Engineer: A tryptophan in a loop marks this site on the target, an MmcQ/YjbR family DNA-binding protein from Streptosporangiaceae.

The target sequence is: MRSWNVSDFDRVRDIALELPEVEESVSWGTPSLKVRGRLFLRRHEDPELTVVKVSPEERKALTEARPEVFLVTPHYENHRYMLVRTAELAEEELRELVAEAWRLSAPQRLVKAFDEDAGADA

The starting design, a 72-residue minibinder, is: SRKEVVSLIDYFQYYEELFQEGELTREQFRKLVRDLRRFEELVAGMPEEERERYRSPDEEAAALIRAYLRRQ

Computed backbone of the complex, before any changes:
Amino acid sequence: MRSWNVSDFDRVRDIALELPEVEESVSWGTPSLKVRGRLFLRRHEDPELTVVKVSPEERKALTEARPEVFLVTPHYENHRYMLVRTAELAEEELRELVAEAWRLSAPQRLVKAFDEDAGADA
Amino acid sequence: SRKEVVSLIDYFQYYEELFQEGELTREQFRKLVRDLRRFEELVAGMPEEERERYRSPDEEAAALIRAYLRRQ
């Protein structure tokens, strides 16, 4: 019998660790990922869910388009996070979501350097 | 309830974000203090075996309160 949800957050963690200066931590009692001390991903107390940093505009779009995957509670009106059923995402979708969460949390200089390297390779 | 406890933890996470950005207002700080008291009240009402899982969030929220007060 497999431990459900452990491998899913392992997938999230492995993707996040590919990004610059990402560190594993524990935040609020569950595993988390930070950049320069700033949280951008955390395993939620509900093991099916991941807490993901997100812009207000993207949160609105995602929660309206796929409310069974992207969730917000009524108490999160100005919250900079949403809840995600990451098992419902294809790897490409998950990578983009994680990268955007990282961009919202990382220092602007670090984000610029990362994006310029991607543009230089193009 | 357990849902309420989890919701309060999500608020603690948000207060930390605001604090790190220099955006945690005095009103939000007062709410953080009230939320921690409510959290502790709810946890105290749980079976002993469940309480341990909430010790780390309790300590982190208390530490955030102390960090805010040091900056004042």

How do they meet?

Analyst: The structures are computer models, and every effect on binding is predicted from them rather than measured. The binder's Ile9, Phe12, Gln13 and Glu16 in helix 1, with Pro57 and Glu60 in helix 3, surround that tryptophan, Trp28. Helix 1 also meets the target loop around Asn78 and a basic patch formed by Arg38, Lys53 and Arg80. Each mutant is compared with its parent, the best design so far.

Engineer: Would changing the binder's Tyr14 to Asn make it bind less well?

Analyst: Yes, far less well, by prediction. Tyr14, in helix 1, lies against target Asn78 and His79 and hydrogen-bonds to the Asn78 backbone. Asparagine may be too short to do that, though the mutant cannot be placed reliably.

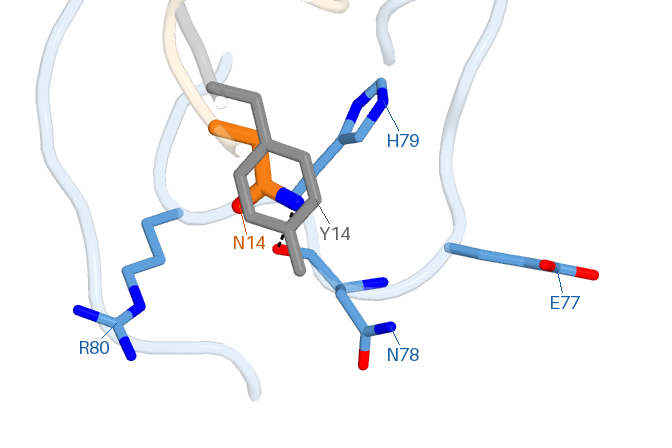
Tyr14 to Asn, with the old side chain gray, the new one orange and target residues Glu77 to Arg80 blue. Each close-up shows one of several predicted models, with close polar atoms joined by dashes; the text counts only contacts that most of the models share.

Engineer: Is binding worse or better with Tyr11 to Gln, Tyr14 to Leu and Ala61 to Phe?

Analyst: Predicted binding is far worse. In helix 1, Gln11 hydrogen-bonds to target His75 where tyrosine rested against it, while Leu14 lets go of the target loop. Position 61, in helix 3, still only grazes target Trp28, which loses its hydrogen bond with binder Glu16. This mutant alone cannot apportion the blame.

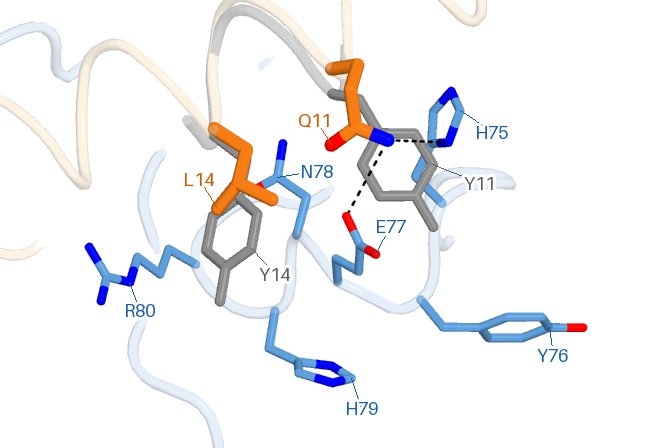
Tyr14 to Leu and Tyr11 to Gln beside target residues His75 to Arg80.

Engineer: Does Glu23 to Phe improve binding?

Analyst: No, it is expected to weaken it. Glu23, in a binder loop, forms a salt bridge with target Arg80. Phenylalanine only brushes that arginine, apparently offering little in exchange.

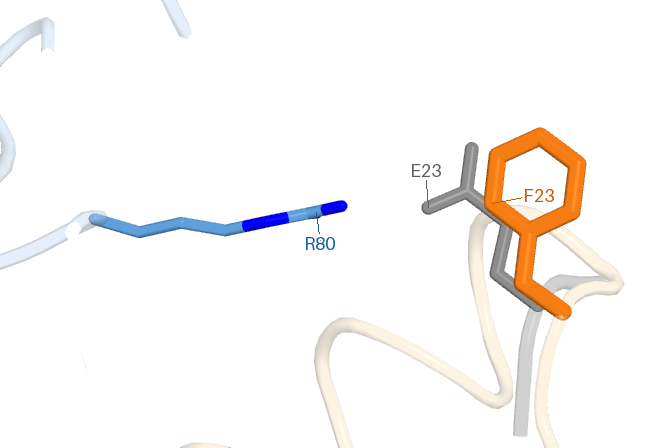
Glu23 to Phe beside target Arg80.

Engineer: Would Ala61 to Phe alone bind less well than the parent?

Analyst: Yes, according to the model. The ring rests on target Trp28, which alanine hardly reaches, but binder Tyr14 loses contact with target His79. The added bulk may shift how the binder sits.

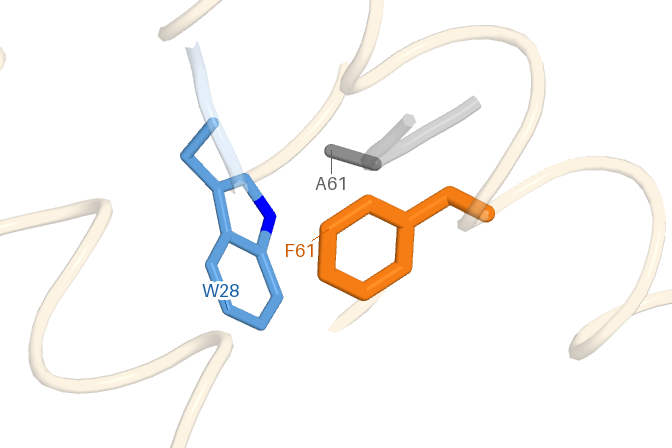
Ala61 to Phe beside target Trp28.

Engineer: Is binding worse or better with Tyr14 to Leu alone?

Analyst: Far worse, in the prediction, and no dependable bound arrangement emerges. Leucine lacks tyrosine's reach and hydroxyl, which suggests that hydrophobicity is not enough to hold the target loop at Asn78.

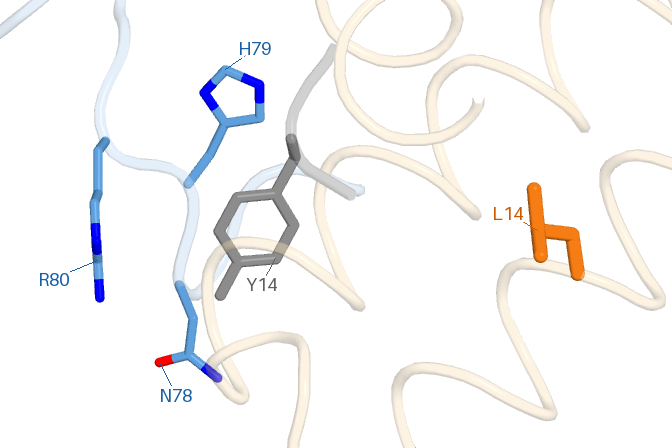
Tyr14 to Leu, overlaid on the parent's pose, with target Asn78, His79 and Arg80.

Engineer: Do Asp10 to Met, Glu21 to Asp and Glu23 to Lys improve binding?

Analyst: Yes, predicted binding improves, and this mutant becomes the parent. In helix 1, Asp10 scarcely meets target His79, whereas Met10 settles against target Val51 and Thr73. Asp21 keeps the salt bridge to target Arg38 and adds one to Arg80. Lys23 gives up its position's bridge and puts a positive charge near Arg80. The new packing and pairing plausibly outweigh that repulsion, but no substitution is isolated.

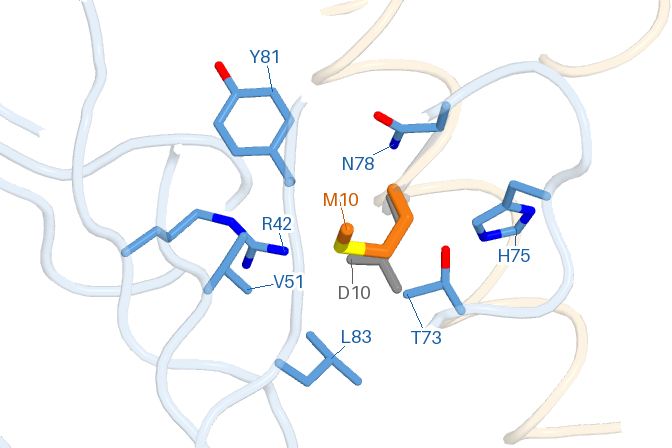
Asp10 to Met among target residues including Val51, Thr73 and Leu83.

Engineer: Would the Gln13 to Tyr mutant bind less well than this new parent?

Analyst: Yes, it is computed to bind far less well. Gln13 fits among target Trp28, Leu39 and Tyr81 and hydrogen-bonds to Arg42. Tyrosine touches Arg42 without that bond and loses Tyr81, while binder Ile9, Tyr14 and Glu17 also lose interactions. The rigid ring probably fits this space poorly.

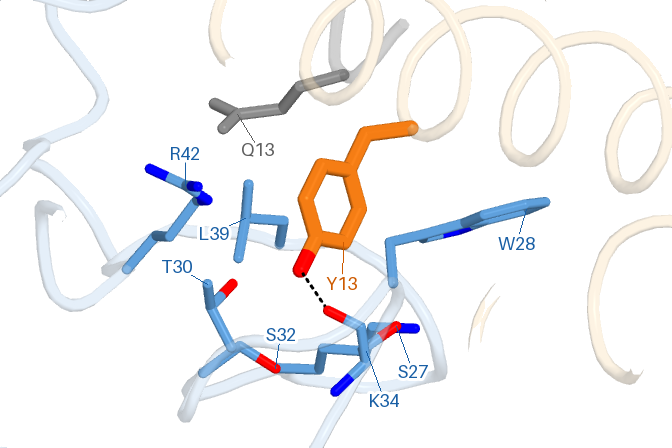
Gln13 to Tyr among target residues including Trp28, Leu39 and Arg42.

Engineer: Is binding worse or better with Glu17 to Trp?

Analyst: Far worse, as modelled. Glu17, in helix 1, makes salt bridges with target Lys53 and Arg80 and a hydrogen bond with Tyr81. Tryptophan leans on Leu39, Lys53 and Tyr81 without those polar links, and seems too bulky for this charged patch.

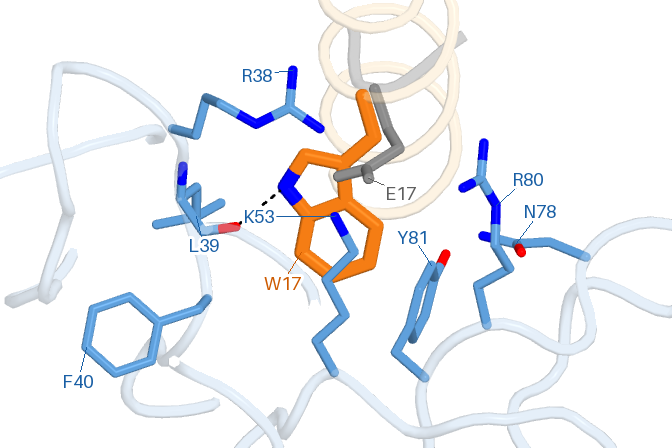
Glu17 to Trp near target Leu39, Lys53, Arg80 and Tyr81.

Engineer: Does Glu17 to Ser improve binding?

Analyst: Yes, the prediction is better, and Ser17 is carried forward. The salt bridges go, but serine hydrogen-bonds to target Arg80 through both side chain and backbone and stays against Tyr81. Binder Leu18 now meets Arg80 too. A small polar residue may let that arginine lie closer to the helix.

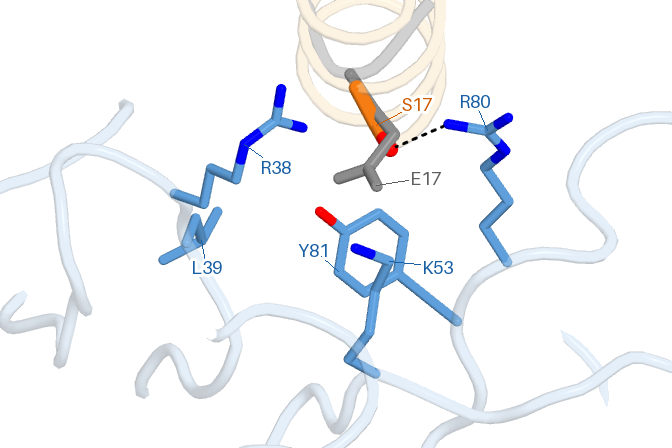
Glu17 to Ser near target Lys53, Arg80 and Tyr81.

Engineer: Would a mutant with Val6 to Ile, Ser7 to Asp and Tyr14 to Asn bind less well?

Analyst: Yes, the predicted loss is large. Early in helix 1, Ile6 adds target His44 to the Glu45 contact, and position 7 moves from target Pro74 to Tyr76. In this parent, Tyr14 lies along target Glu77, Asn78 and Arg80 and bonds to the Glu77 backbone, whereas Asn14 bonds only to the Arg80 backbone. Its earlier result alone makes Asn14 the likeliest cause.

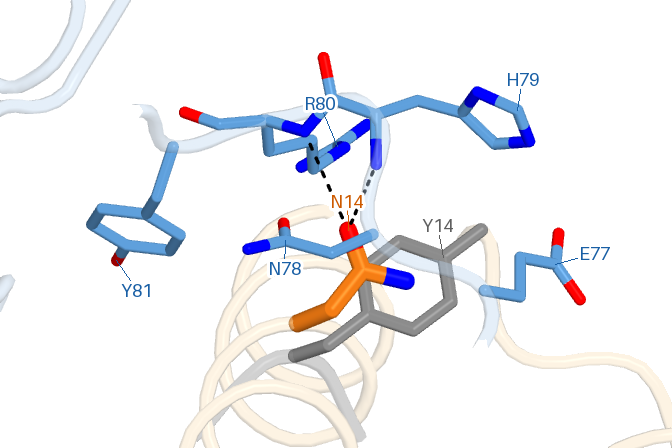
Tyr14 to Asn beside target residues Glu77 to Tyr81.

Engineer: Is binding worse or better with Glu16 to Leu?

Analyst: It is expected to be far worse. Glu16 both lies against target Trp28 and hydrogen-bonds to it, while leucine finds no lasting contact. Binder Gln13 also slips off target Leu39 and Tyr81. Glutamate may hold the indole in an orientation that suits its other neighbours.

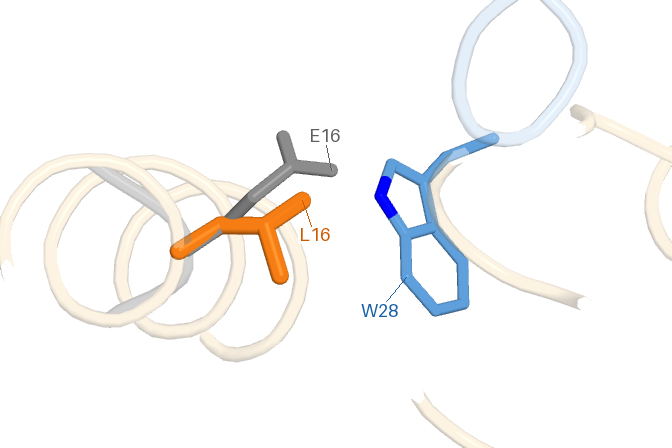
Glu16 to Leu beside target Trp28.

Engineer: Do Gln13 to His, Tyr14 to Gly and Asp21 to Glu improve binding?

Analyst: No, they make predicted binding far worse, with no trustworthy pose to inspect. The parent's links from Gln13 to target Arg42 and from Asp21 to the basic patch are at stake. Glycine also removes the ring that holds the target loop and tends to loosen helices, but the individual effects are unknown.

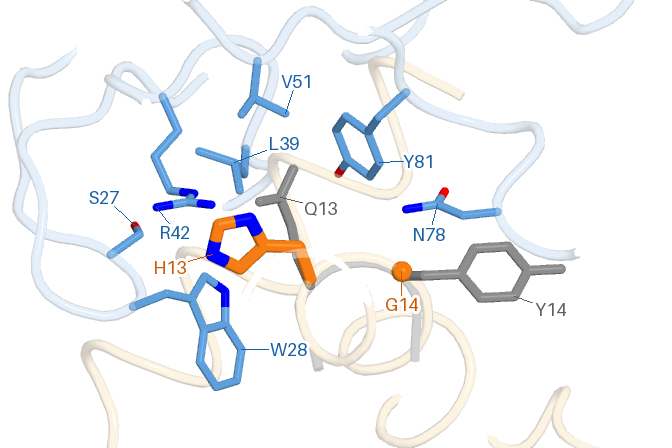
Gln13 to His and Tyr14 to Gly, overlaid on the parent's pose, near target Trp28, Arg42 and Asn78.

Engineer: Would a mutant with Tyr11 to His, Phe12 to Leu and Glu16 to Lys bind less well?

Analyst: Yes, far less well in the model, which cannot settle on a placement. In the parent, Tyr11 hydrogen-bonds to target His75, while Phe12 and Glu16 flank target Trp28. Lysine cannot accept the indole's hydrogen bond, which may be part of the cost.

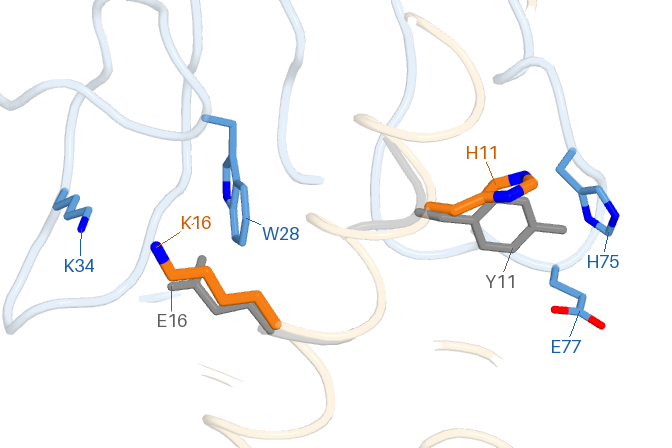
Tyr11 to His and Glu16 to Lys, overlaid on the parent's pose, with target Trp28, Lys34, His75 and Glu77.

Engineer: Is binding worse or better with Tyr11 to Asn, Gln13 to Glu and Glu60 to Ala?

Analyst: Far worse, by computation, and the new contacts are too uncertain to read. The substitutions remove the ring beside target His75, put a charge next to target Leu39, and delete the side chain that bonds to the target's Trp28 backbone. Any of these could contribute.

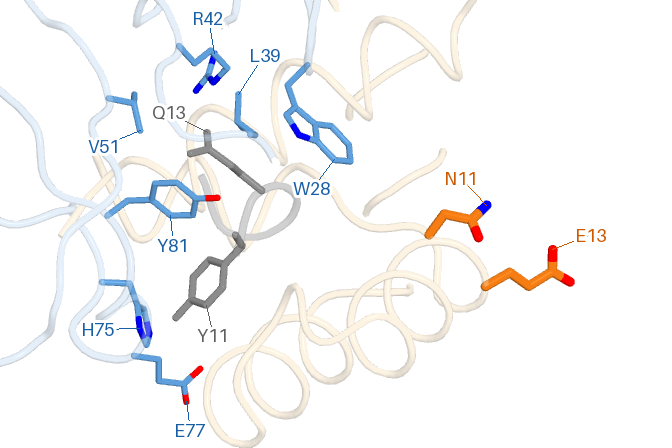
Gln13 to Glu and Tyr11 to Asn, overlaid on the parent's pose, near target Trp28, Arg42 and His75.

Engineer: Does Tyr14 to Met improve binding?

Analyst: No, modelled binding is worse. Methionine only skims target His75, Tyr76 and Asn78, without tyrosine's bond to the Glu77 backbone, and binder Tyr11 loses its bond to His75. A flexible nonpolar chain seems unable to secure this loop.

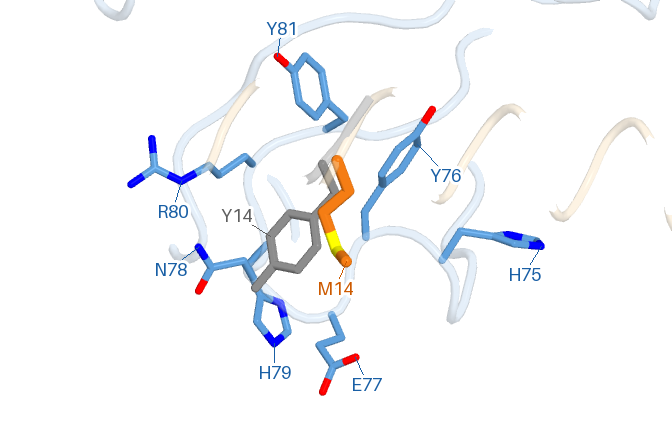
Tyr14 to Met beside target residues His75 to Tyr81.

Engineer: Would the Val6 to Tyr mutant bind less well than the parent?

Analyst: No, it is predicted to bind about as well, and the parent stays. Tyrosine keeps valine's contact with target Glu45 and adds His44, but extra contact there apparently brings little.

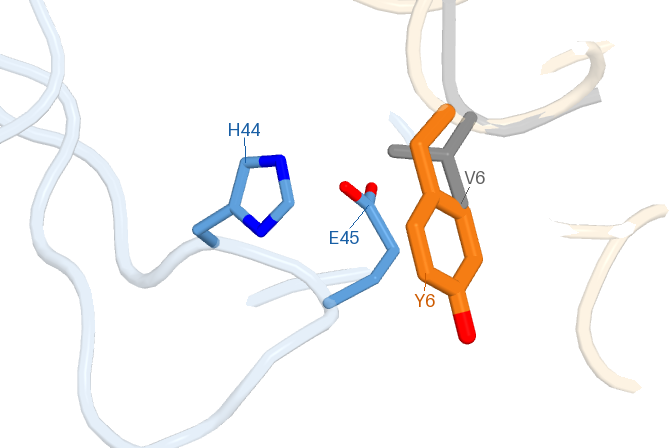
Val6 to Tyr beside target His44 and Glu45.

Engineer: Is binding worse or better with Gln13 to Met, Tyr14 to Glu and Ser17 to Asp?

Analyst: Neither; predicted binding is about the same, so the parent is kept. Met13 loses the hydrogen bond to target Arg42 but fills glutamine's space and reaches Val51. Glu14 has a narrower hold than tyrosine, touching and hydrogen-bonding to target Asn78. Asp17 trades serine's hydrogen bonds for salt bridges with target Lys53 and Arg80. Gains may be offsetting losses, so none is necessarily neutral alone.

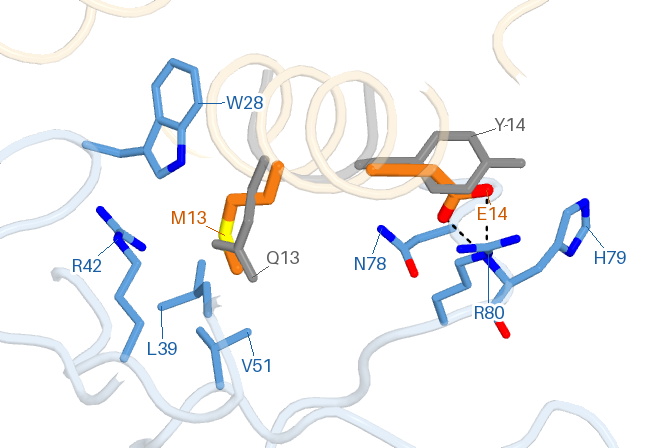
Gln13 to Met and Tyr14 to Glu near target Trp28, Arg42, Val51 and Asn78.

Engineer: Do Gln13 to Phe, Leu18 to Phe and Ala61 to Ser improve binding?

Analyst: No, computed binding is far worse, and no convincing complex forms. In the parent, Leu18 rests against target Arg80 and Ala61 just reaches target Trp28. A ring in place of Gln13 echoes the tyrosine result, though the other substitutions may matter too.

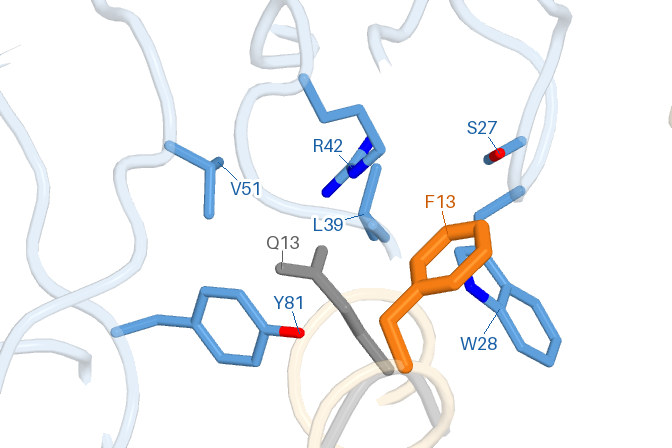
Gln13 to Phe, overlaid on the parent's pose, near target Trp28, Leu39, Arg42 and Tyr81.

Engineer: Would the Arg2 to Tyr mutant bind less well than the parent?

Analyst: Yes, far less well, by prediction. Arg2, at the start of helix 1, has no stable target contact, and tyrosine merely grazes target Glu45. Binder Ser7 and Tyr11 even gain hydrogen bonds, so the contacts do not explain this loss.

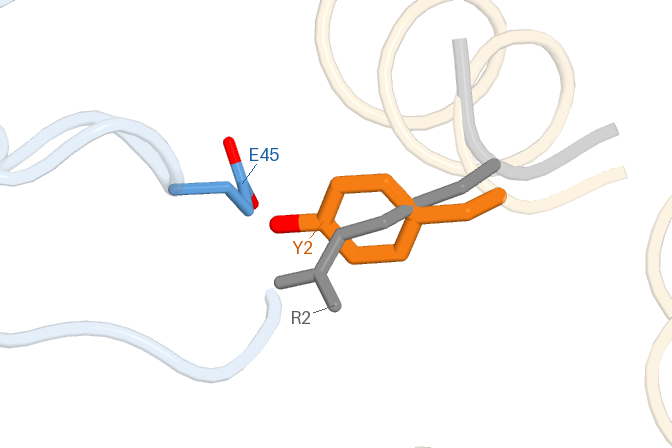
Arg2 to Tyr beside target Glu45.

Engineer: Which design comes out best overall?

Analyst: The one carrying Asp10 to Met, Glu17 to Ser, Glu21 to Asp and Glu23 to Lys, which is predicted to bind far better than the start, with a confidently modelled interface.

Its sequence is: SRKEVVSLIMYFQYYESLFQDGKLTREQFRKLVRDLRRFEELVAGMPEEERERYRSPDEEAAALIRAYLRRQ

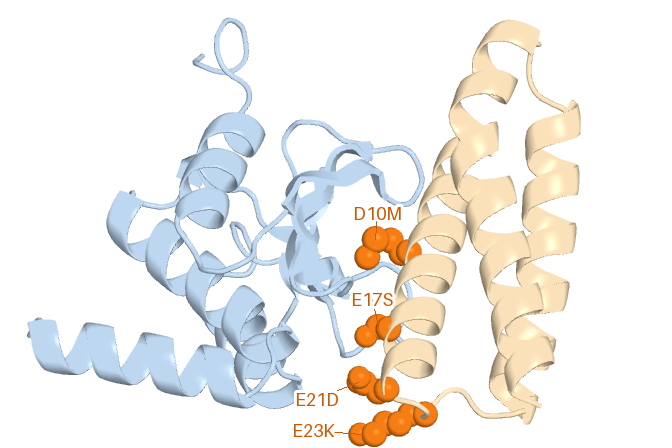
The final complex, with the target pale blue, the binder pale orange and the side chains that differ from the start as orange spheres.

Engineer: What does this target want from a binder?

Analyst: The predictions favor enclosing target Trp28 with binder Ile9, Phe12, Pro57 and Glu60, plus a hydrogen-bond acceptor at 16. Position 13 suits an unbranched, flexible chain: glutamine, or methionine in one combination. Position 14 should both lie against and hydrogen-bond to the target's Asn78 loop, as tyrosine does, with glutamate tolerated in that same combination. Facing the basic patch, they favor a small polar residue at 17, especially serine. Met10 against target Val51 and Asp21 between target Arg38 and Arg80 are supported only as a set with Lys23.

They disfavor rings at binder position 13, tryptophan at 17, short or purely nonpolar side chains at 14, leucine at 16, phenylalanine at 23 or 61, and tyrosine at 2.